# A helical minibinder against a Planococcus DUF4375 protein

The starting design was a minibinder of two helices joined by a loop, lying against a helical face of a DUF4375 domain-containing protein from Planococcus.

Target sequence: MTADDIWNAMVDLISGMDYPTGDAVKDEAFLLFQFHSAMEGGGHESFLNLFEEDIEKVGPSTFFHGLIQSLIRIGGAAYAEIEKKYGLPLWQGYKALEEGGLEEEAFYVLIEKADKKYTALDPQMDRLLKTYFEELYGKRGSS

Starting binder: SLLKRFIRKIILLLQHYIAVIRFFYKFGNPEKIKEVIEIAIENFKKESEKFKKKYEEKKKKAQ

Predicted complex (target, then binder):
């Protein structure tokens, strides 16, 4: 259970792409890792794009509730408030854009607003996730 | 349009995997980056196949 164990677990998670797996621990780790990476990349649109099929499968309300609870569990209440306010409206705008291309300007205004609130909390997510993965995969029988 | 959305989705996937690679590099495990790149390539191919199917379906309906 070394730093390499963390990285091996993370590679295994992203290579699997079988989300949700039904294992609550694996599903939370996968979701949080991919959420953070997507937000660091293309922001909320990147996250919606990455999880589009999963959101459709489980339902948007159920999906965002799960994300919000996971963020709260790792100490990210401020991030959870962003997703509580913006998650479903952003999903609705994303799907409307995909289906007809209408409201593109309004969608990107909302995306930019949500992304700005997220980045204003930097670098808290980096610290939260580092701690989370160290606790989950890097912890040894010490302490 | 269908093509415009496809290009956007590819750009978003690229941004995502660049962030994943940066994360692996930042935390000191650069040897795993090759595996991340291989996974990214698979996901780009998967997205391209979805686009090809949608494009062919739209083309057939227009004929």
């Amino acid at each position: 259970m070394t730093a390499d164990d963390i990285w091996n677990a993370m590679v295994d998670l992203i290579s699997g792409m079988d989300y949700p797996t039904g294992d609550a621990v694996k599903d939370e780790a996968f979701l949080l890792f991919q959420f953070h990476s997507a937000m660091e990349g293309g922001g909320h649109e990147s996250f919606l794009n990455l999880f589009e099929e999963d959101i459709e499968k489980v339902g948007p309300s159920t999906f965002f509730h799960g994300l919000i609870q996971s963020l709260i569990r790792i100490g990210g209440a401020a991030y959870a408030e962003i997703e509580k306010k913006y998650g479903l409206p952003l999903w609705q705008g994303y799907k409307a854009l995909e289906e007809g291309g209408l409201e593109e300007e309004a969608f990107y205004v909302l995306i930019e607003k949500a992304d700005k609130k997220y980045t204003a909390l930097d670098p808290q997510m980096d610290r939260l996730l580092k701690t989370y993965f160290e606790e989950l995969y890097g912890k040894r029988g010490s302490s | 349009s269908l093509l415009k959305r496809f290009i956007r989705k590819i750009i978003l996937l690229l941004q995502h995997y660049i962030a994943v690679i940066r994360f692996f590099y930042k935390f000191g495990n650069p040897e795993k980056i090759k595996e991340v790149i291989e996974i990214a390539i698979e996901n780009f191919k998967k997205e391209s196949e979805k686009f090809k199917k949608k494009y062919e379906e739209k083309k057939k309906k227009a004929q």

The binder's first helix made most of the contacts. Its basic beginning met target glutamates, its middle crossed target G41 and G42, and its aromatic end lay against target W7 and F33. All structures and binding outcomes here were computed, not measured.

## The ends of the first helix

The first candidate carried R5D. Binder R5 had formed salt bridges with target E45 and E98 and touched L97. The change loosened the predicted grip and was dropped. D5 made no lasting contact, and its negative charge probably suited this acidic patch poorly.

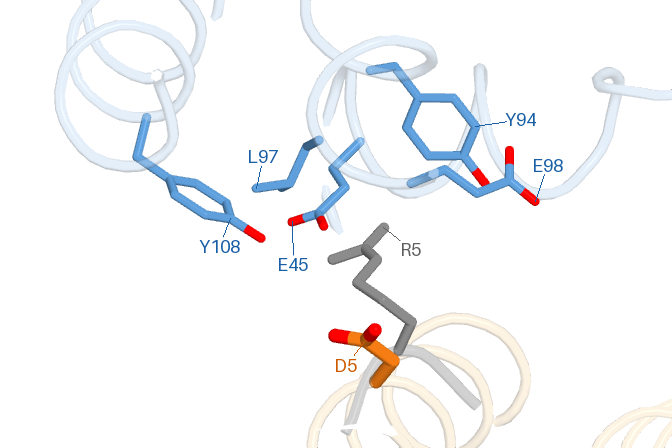
R5D near target E45, L97 and E98, with the old side chain gray, the new one orange and target residues blue. Here and below, any dashes link polar atoms that lie close in one sampled model; only those that persist from model to model count as bonds in the text.

F27N replaced a ring that had rested against target W7 and K130. It rendered the binder more potent in the prediction and entered the running best. N27 only grazed W7, so the contacts did not explain the gain.

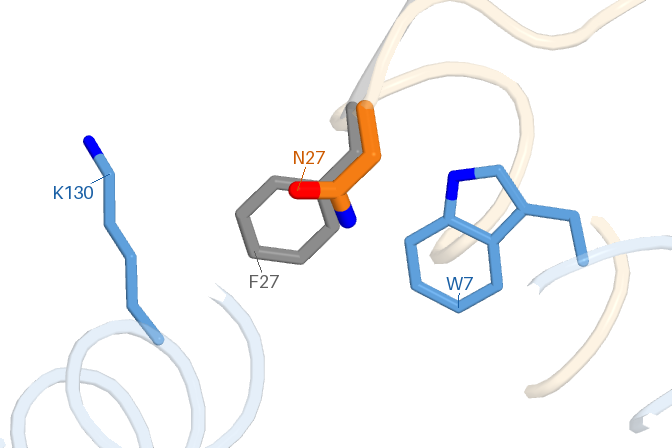
F27N beside target W7 and K130.

## The central contacts and the loop

L12M+K32E changed a leucine lying against target E45, S46 and N49, and a loop lysine touching target V11. The complex showed impaired predicted binding, and the pair was discarded. E32 still touched V11, but M12 exchanged N49 for G42, and binder K9 lost hydrogen bonds to target N49 and Y94. Either change could have been responsible.

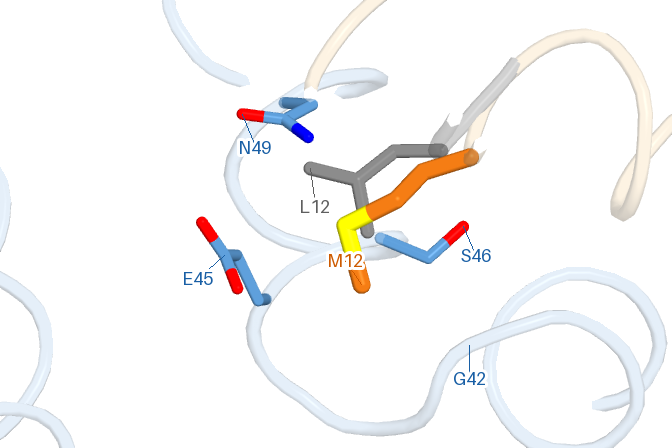
L12M among target G42, E45, S46 and N49.

Next came Q15E+H16F. Binder Q15 had covered target G41 and G42, while H16 nestled among target Q34, S37, A38 and L50, hydrogen-bonding to Q34 and the A38 backbone. The candidate was predicted to be about equivalent to the running best and was not kept. Both new residues retained their neighbours, though F16 lacked the hydrogen bonds, suggesting that a ring's fit mattered more than its polarity.

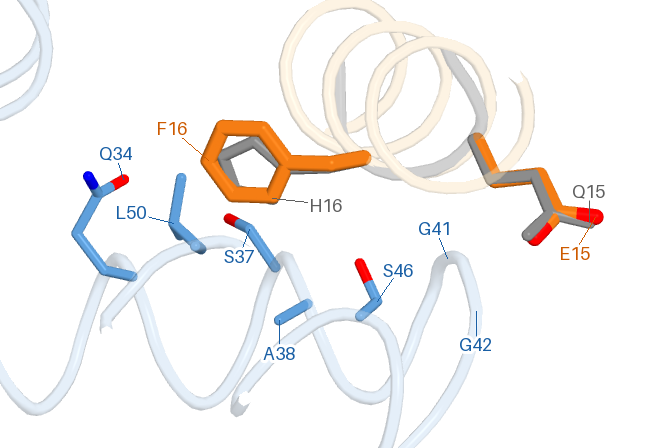
Q15E+H16F near target Q34, S37, A38, G41, G42 and L50.

L12M+K32R revisited the leucine beside target N49 and the lysine beside target V11. The modelled grip loosened, and neither change was retained. R32 hydrogen-bonded to target N8 and paired with D12, but M12 again left N49, as did binder K9's hydrogen bonds. The shared methionine was the likelier cause in this setting.

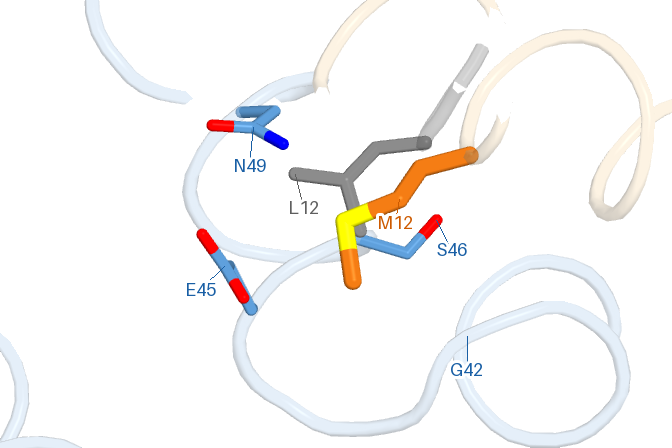
L12M with target G42, E45, S46 and N49.

Q15L+N29G altered the glutamine over the target glycines and a loop residue that brushed target D4. The pair raised predicted potency and joined the running best. L15 touched only G41, while binder G28 gained a backbone hydrogen bond to target W7. Glycine's flexibility may have let the loop settle closer.

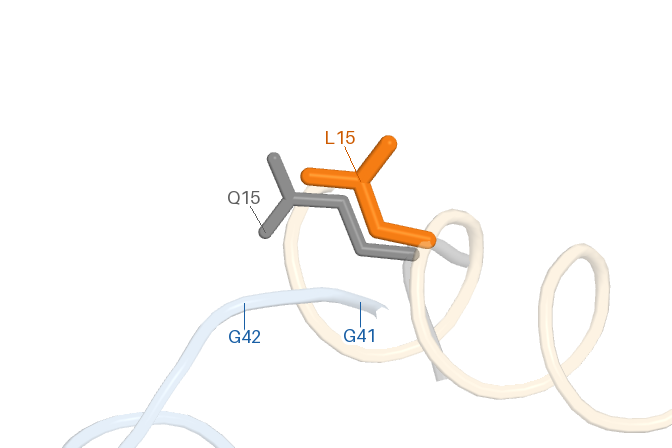
Q15L over target G41 and G42.

H16Y+F23K changed the histidine beside target Q34 and a phenylalanine surrounded by target W7, M10, F33, H36 and L129. Predicted binding was essentially unchanged, and the running best stood. Y16 kept a hydrogen bond to Q34. K23 hydrogen-bonded to target H36 and S37 and paired with E40, perhaps offsetting lost hydrophobic contact.

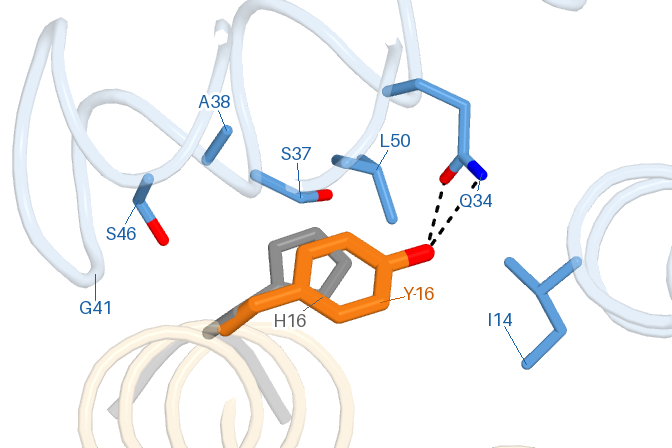
H16Y among target Q34, S37, A38 and L50.

L15K+K54R replaced the leucine on target G41 and a second-helix lysine paired with target E98. This made an equivalent binder in the model and was set aside. Both contacts survived, as might be expected when one residue keeps a long aliphatic stem and the other its charge.

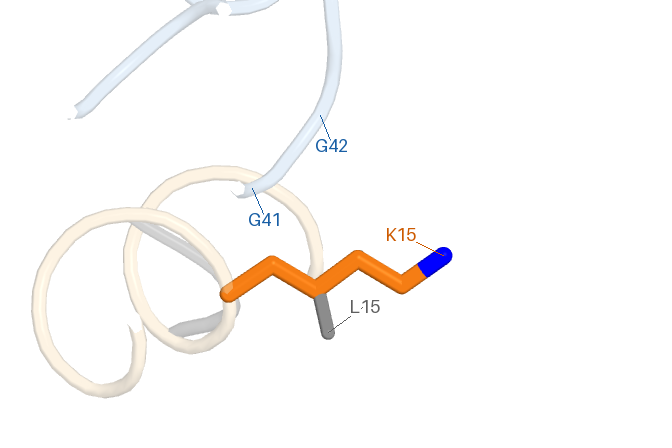
L15K beside target G41 and G42.

The binder was then altered by L15Q alone, restoring glutamine where leucine touched target G41. Its predicted grip stayed much as it was, so leucine remained. Q15 reached target G42 again. This reversal suggested that N29G had supplied most of the earlier pair's benefit.

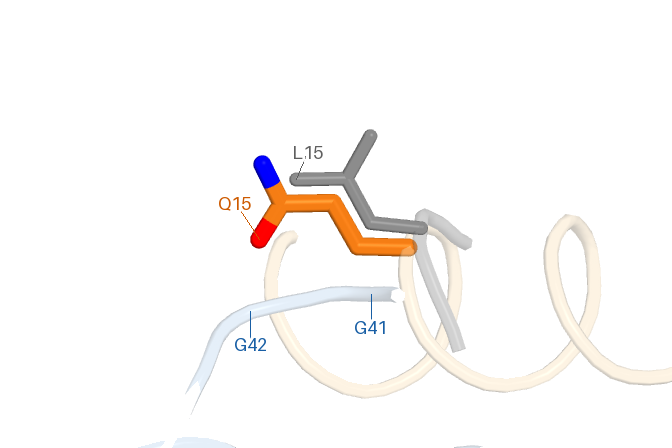
L15Q over target G41 and G42.

## The second helix and its neighbours

E47Q+K52L changed two second-helix residues, neither in steady contact with the target. It rendered the binder far more potent in the prediction, and both were carried forward. Q47 met target L50, while L52 made no contact. Binder F51 reached target N49, binder F24 reached target I14, and binder N43 hydrogen-bonded to the I14 backbone. Removing a negative charge may have helped this helix approach an acidic surface, but neither change was tested alone.

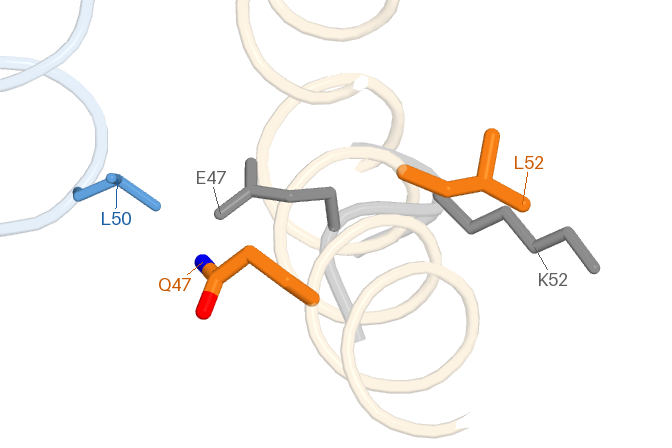
E47Q+K52L with target L50, the old binder laid onto the new pose.

K4T removed a lysine paired with target E104. Modelled binding remained about the same, and the change was not adopted. T4 made no steady contact, so this peripheral salt bridge probably contributed little.

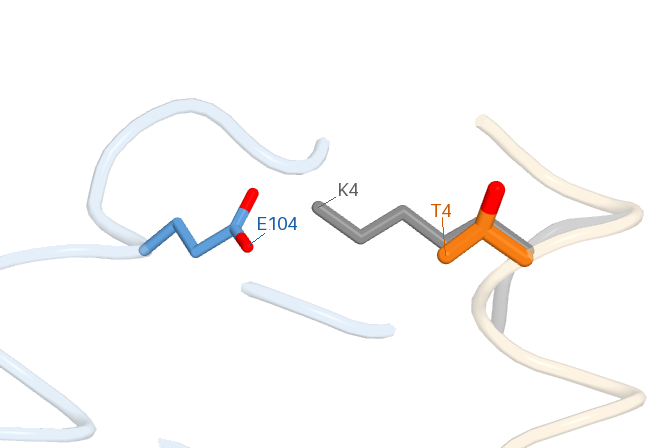
K4T near target E104.

A19M+N43E replaced an alanine against target S37 and E40 and the asparagine bonded to the target I14 backbone. Relative to the running best, it made a far poorer predicted binder and was rejected. M19 extended to target G41, E43 lost contact, and binder Q47 and F51 also left the target. Crowding by methionine, or glutamate's inability to donate a hydrogen bond, could have unseated the second helix.

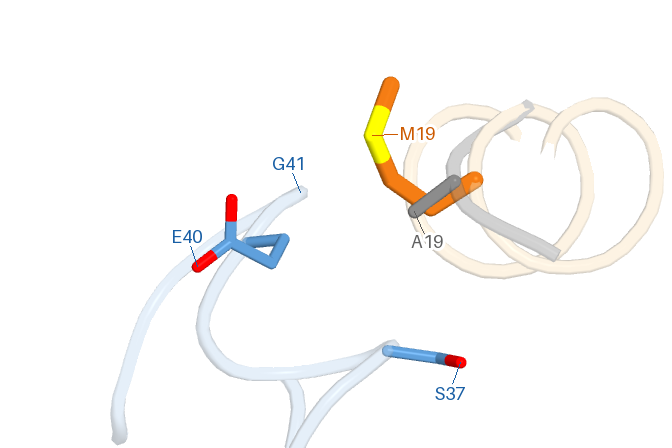
A19M against target S37, E40 and G41.

## Along the first helix

L12K+K26H altered the leucine against target E45 and S46 and a lysine paired with target D126. The predicted grip loosened greatly, and the pair was dropped. K12 hydrogen-bonded to the target G42 backbone, but H26 lost contact and binder H16 withdrew from target Q34 and A38. Partly burying a charge at position 12 may have been costly, as may losing the salt bridge.

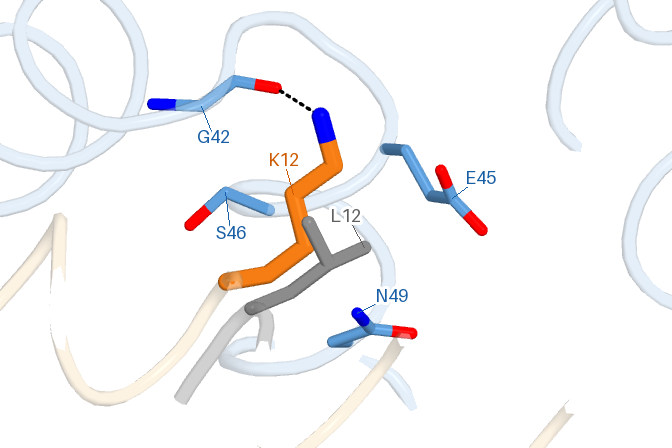
L12K among target G42, E45, S46 and N49.

R5K+N27P changed the arginine contacting target L97 and E98 and the asparagine skimming target K130. It rendered the binder far less potent in the model and was discarded. The pose shifted: K5 bonded to the L97 and E98 backbones, P27 made no steady contact, and binder K26 traded target D126 for D4. Proline, lacking a backbone amide hydrogen, may have distorted the helix end.

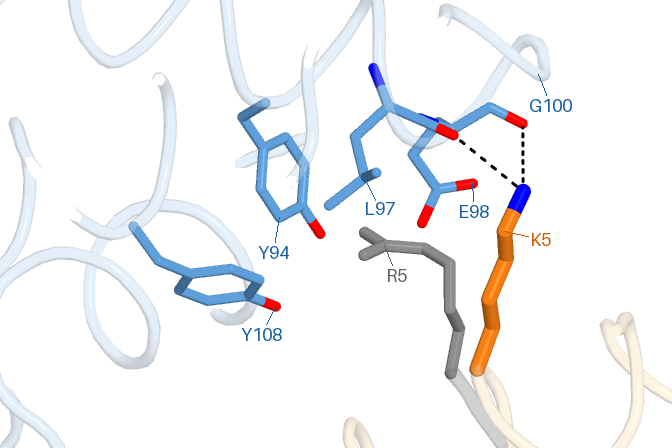
R5K near target Y94, L97, E98, G100 and Y108.

R5D+K26R changed the residues paired with target E98 and D126, respectively. The complex showed roughly unchanged predicted binding, and the running best stayed. D5 again lost contact, but R26 kept D126 and, together with binder R22, paired with target E40. These bridges may have compensated, or R5 may have mattered less once it no longer reached target E45.

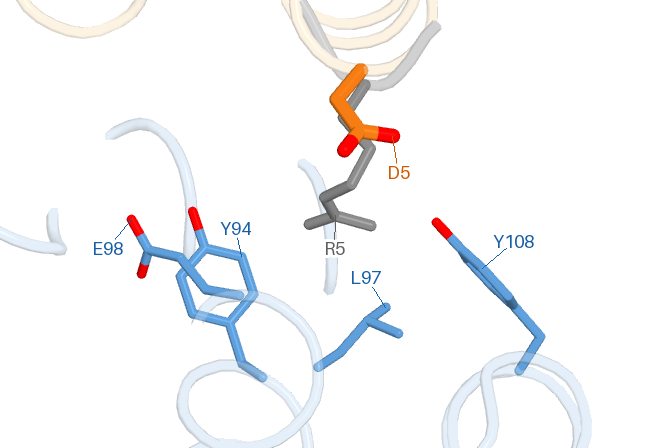
R5D near target Y94, L97, E98 and Y108.

L12M+F24M replaced the leucine against target E45 and S46 and a ring touching target W7, M10, V11, I14 and F33. The candidate was computed to be about equivalent and was not kept. M12 added target G42, while M24 gave up V11 and I14 but remained a hydrophobic partner for the rest. L12 had already left target N49, perhaps explaining why methionine was now tolerated.

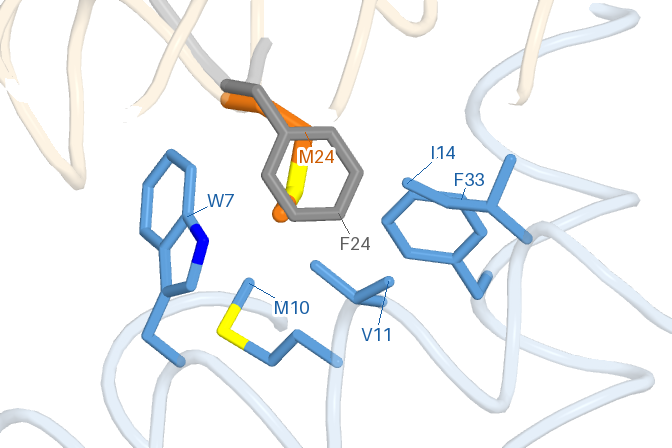
F24M among target W7, M10, V11, I14 and F33.

K9F+N43D altered a lysine touching target N49 and paired with E98, along with the asparagine bonded to the target I14 backbone. The predicted grip loosened, and the pair was rejected. F9 kept N49 but could form no salt bridge, while D43 merely grazed target I14 and S15. Either loss could account for the decline.

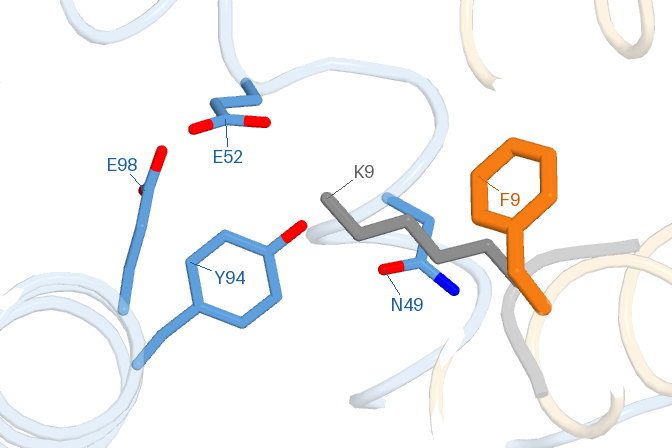
K9F near target N49, E52, Y94 and E98.

## What the target favors

The best design carried Q15L+F27N+N29G+E47Q+K52L. It was predicted to bind far better than the start, with a confidently modelled interface.

Final binder: SLLKRFIRKIILLLLHYIAVIRFFYKNGGPEKIKEVIEIAIENFKKQSEKFLKKYEEKKKKAQ

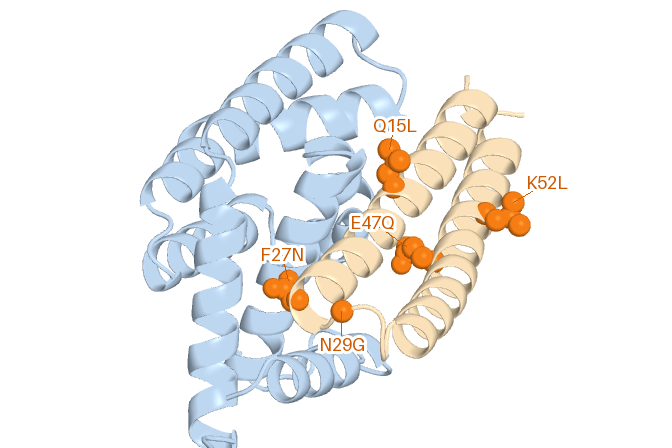
The final complex, with the target pale blue, the binder pale orange and side chains differing from the start as orange spheres.

The predictions favor a first helix with leucine at binder position 12, a ring at 16, alanine at 19 and hydrophobic residues at 20 and 24 facing target F33. Binder R5, R8, K9 and a basic residue at 26 complement the target's acidic patches. Positions 4 and 15 appeared permissive, and 23 accepted lysine alongside H16Y.

They also favor asparagine over phenylalanine at binder position 27, probably glycine at 29, and a closely seated second helix, with N43 as a hydrogen-bond donor and Q47 accompanied by L52. They caution against acids at 43, lysine at 12, bulk at 19, proline at 27 and removing the positive charge at 9 or 26, although each was tested only alongside another change. Aspartate at 5 weakened predicted binding alone and was tolerated only in a later design that also carried K26R.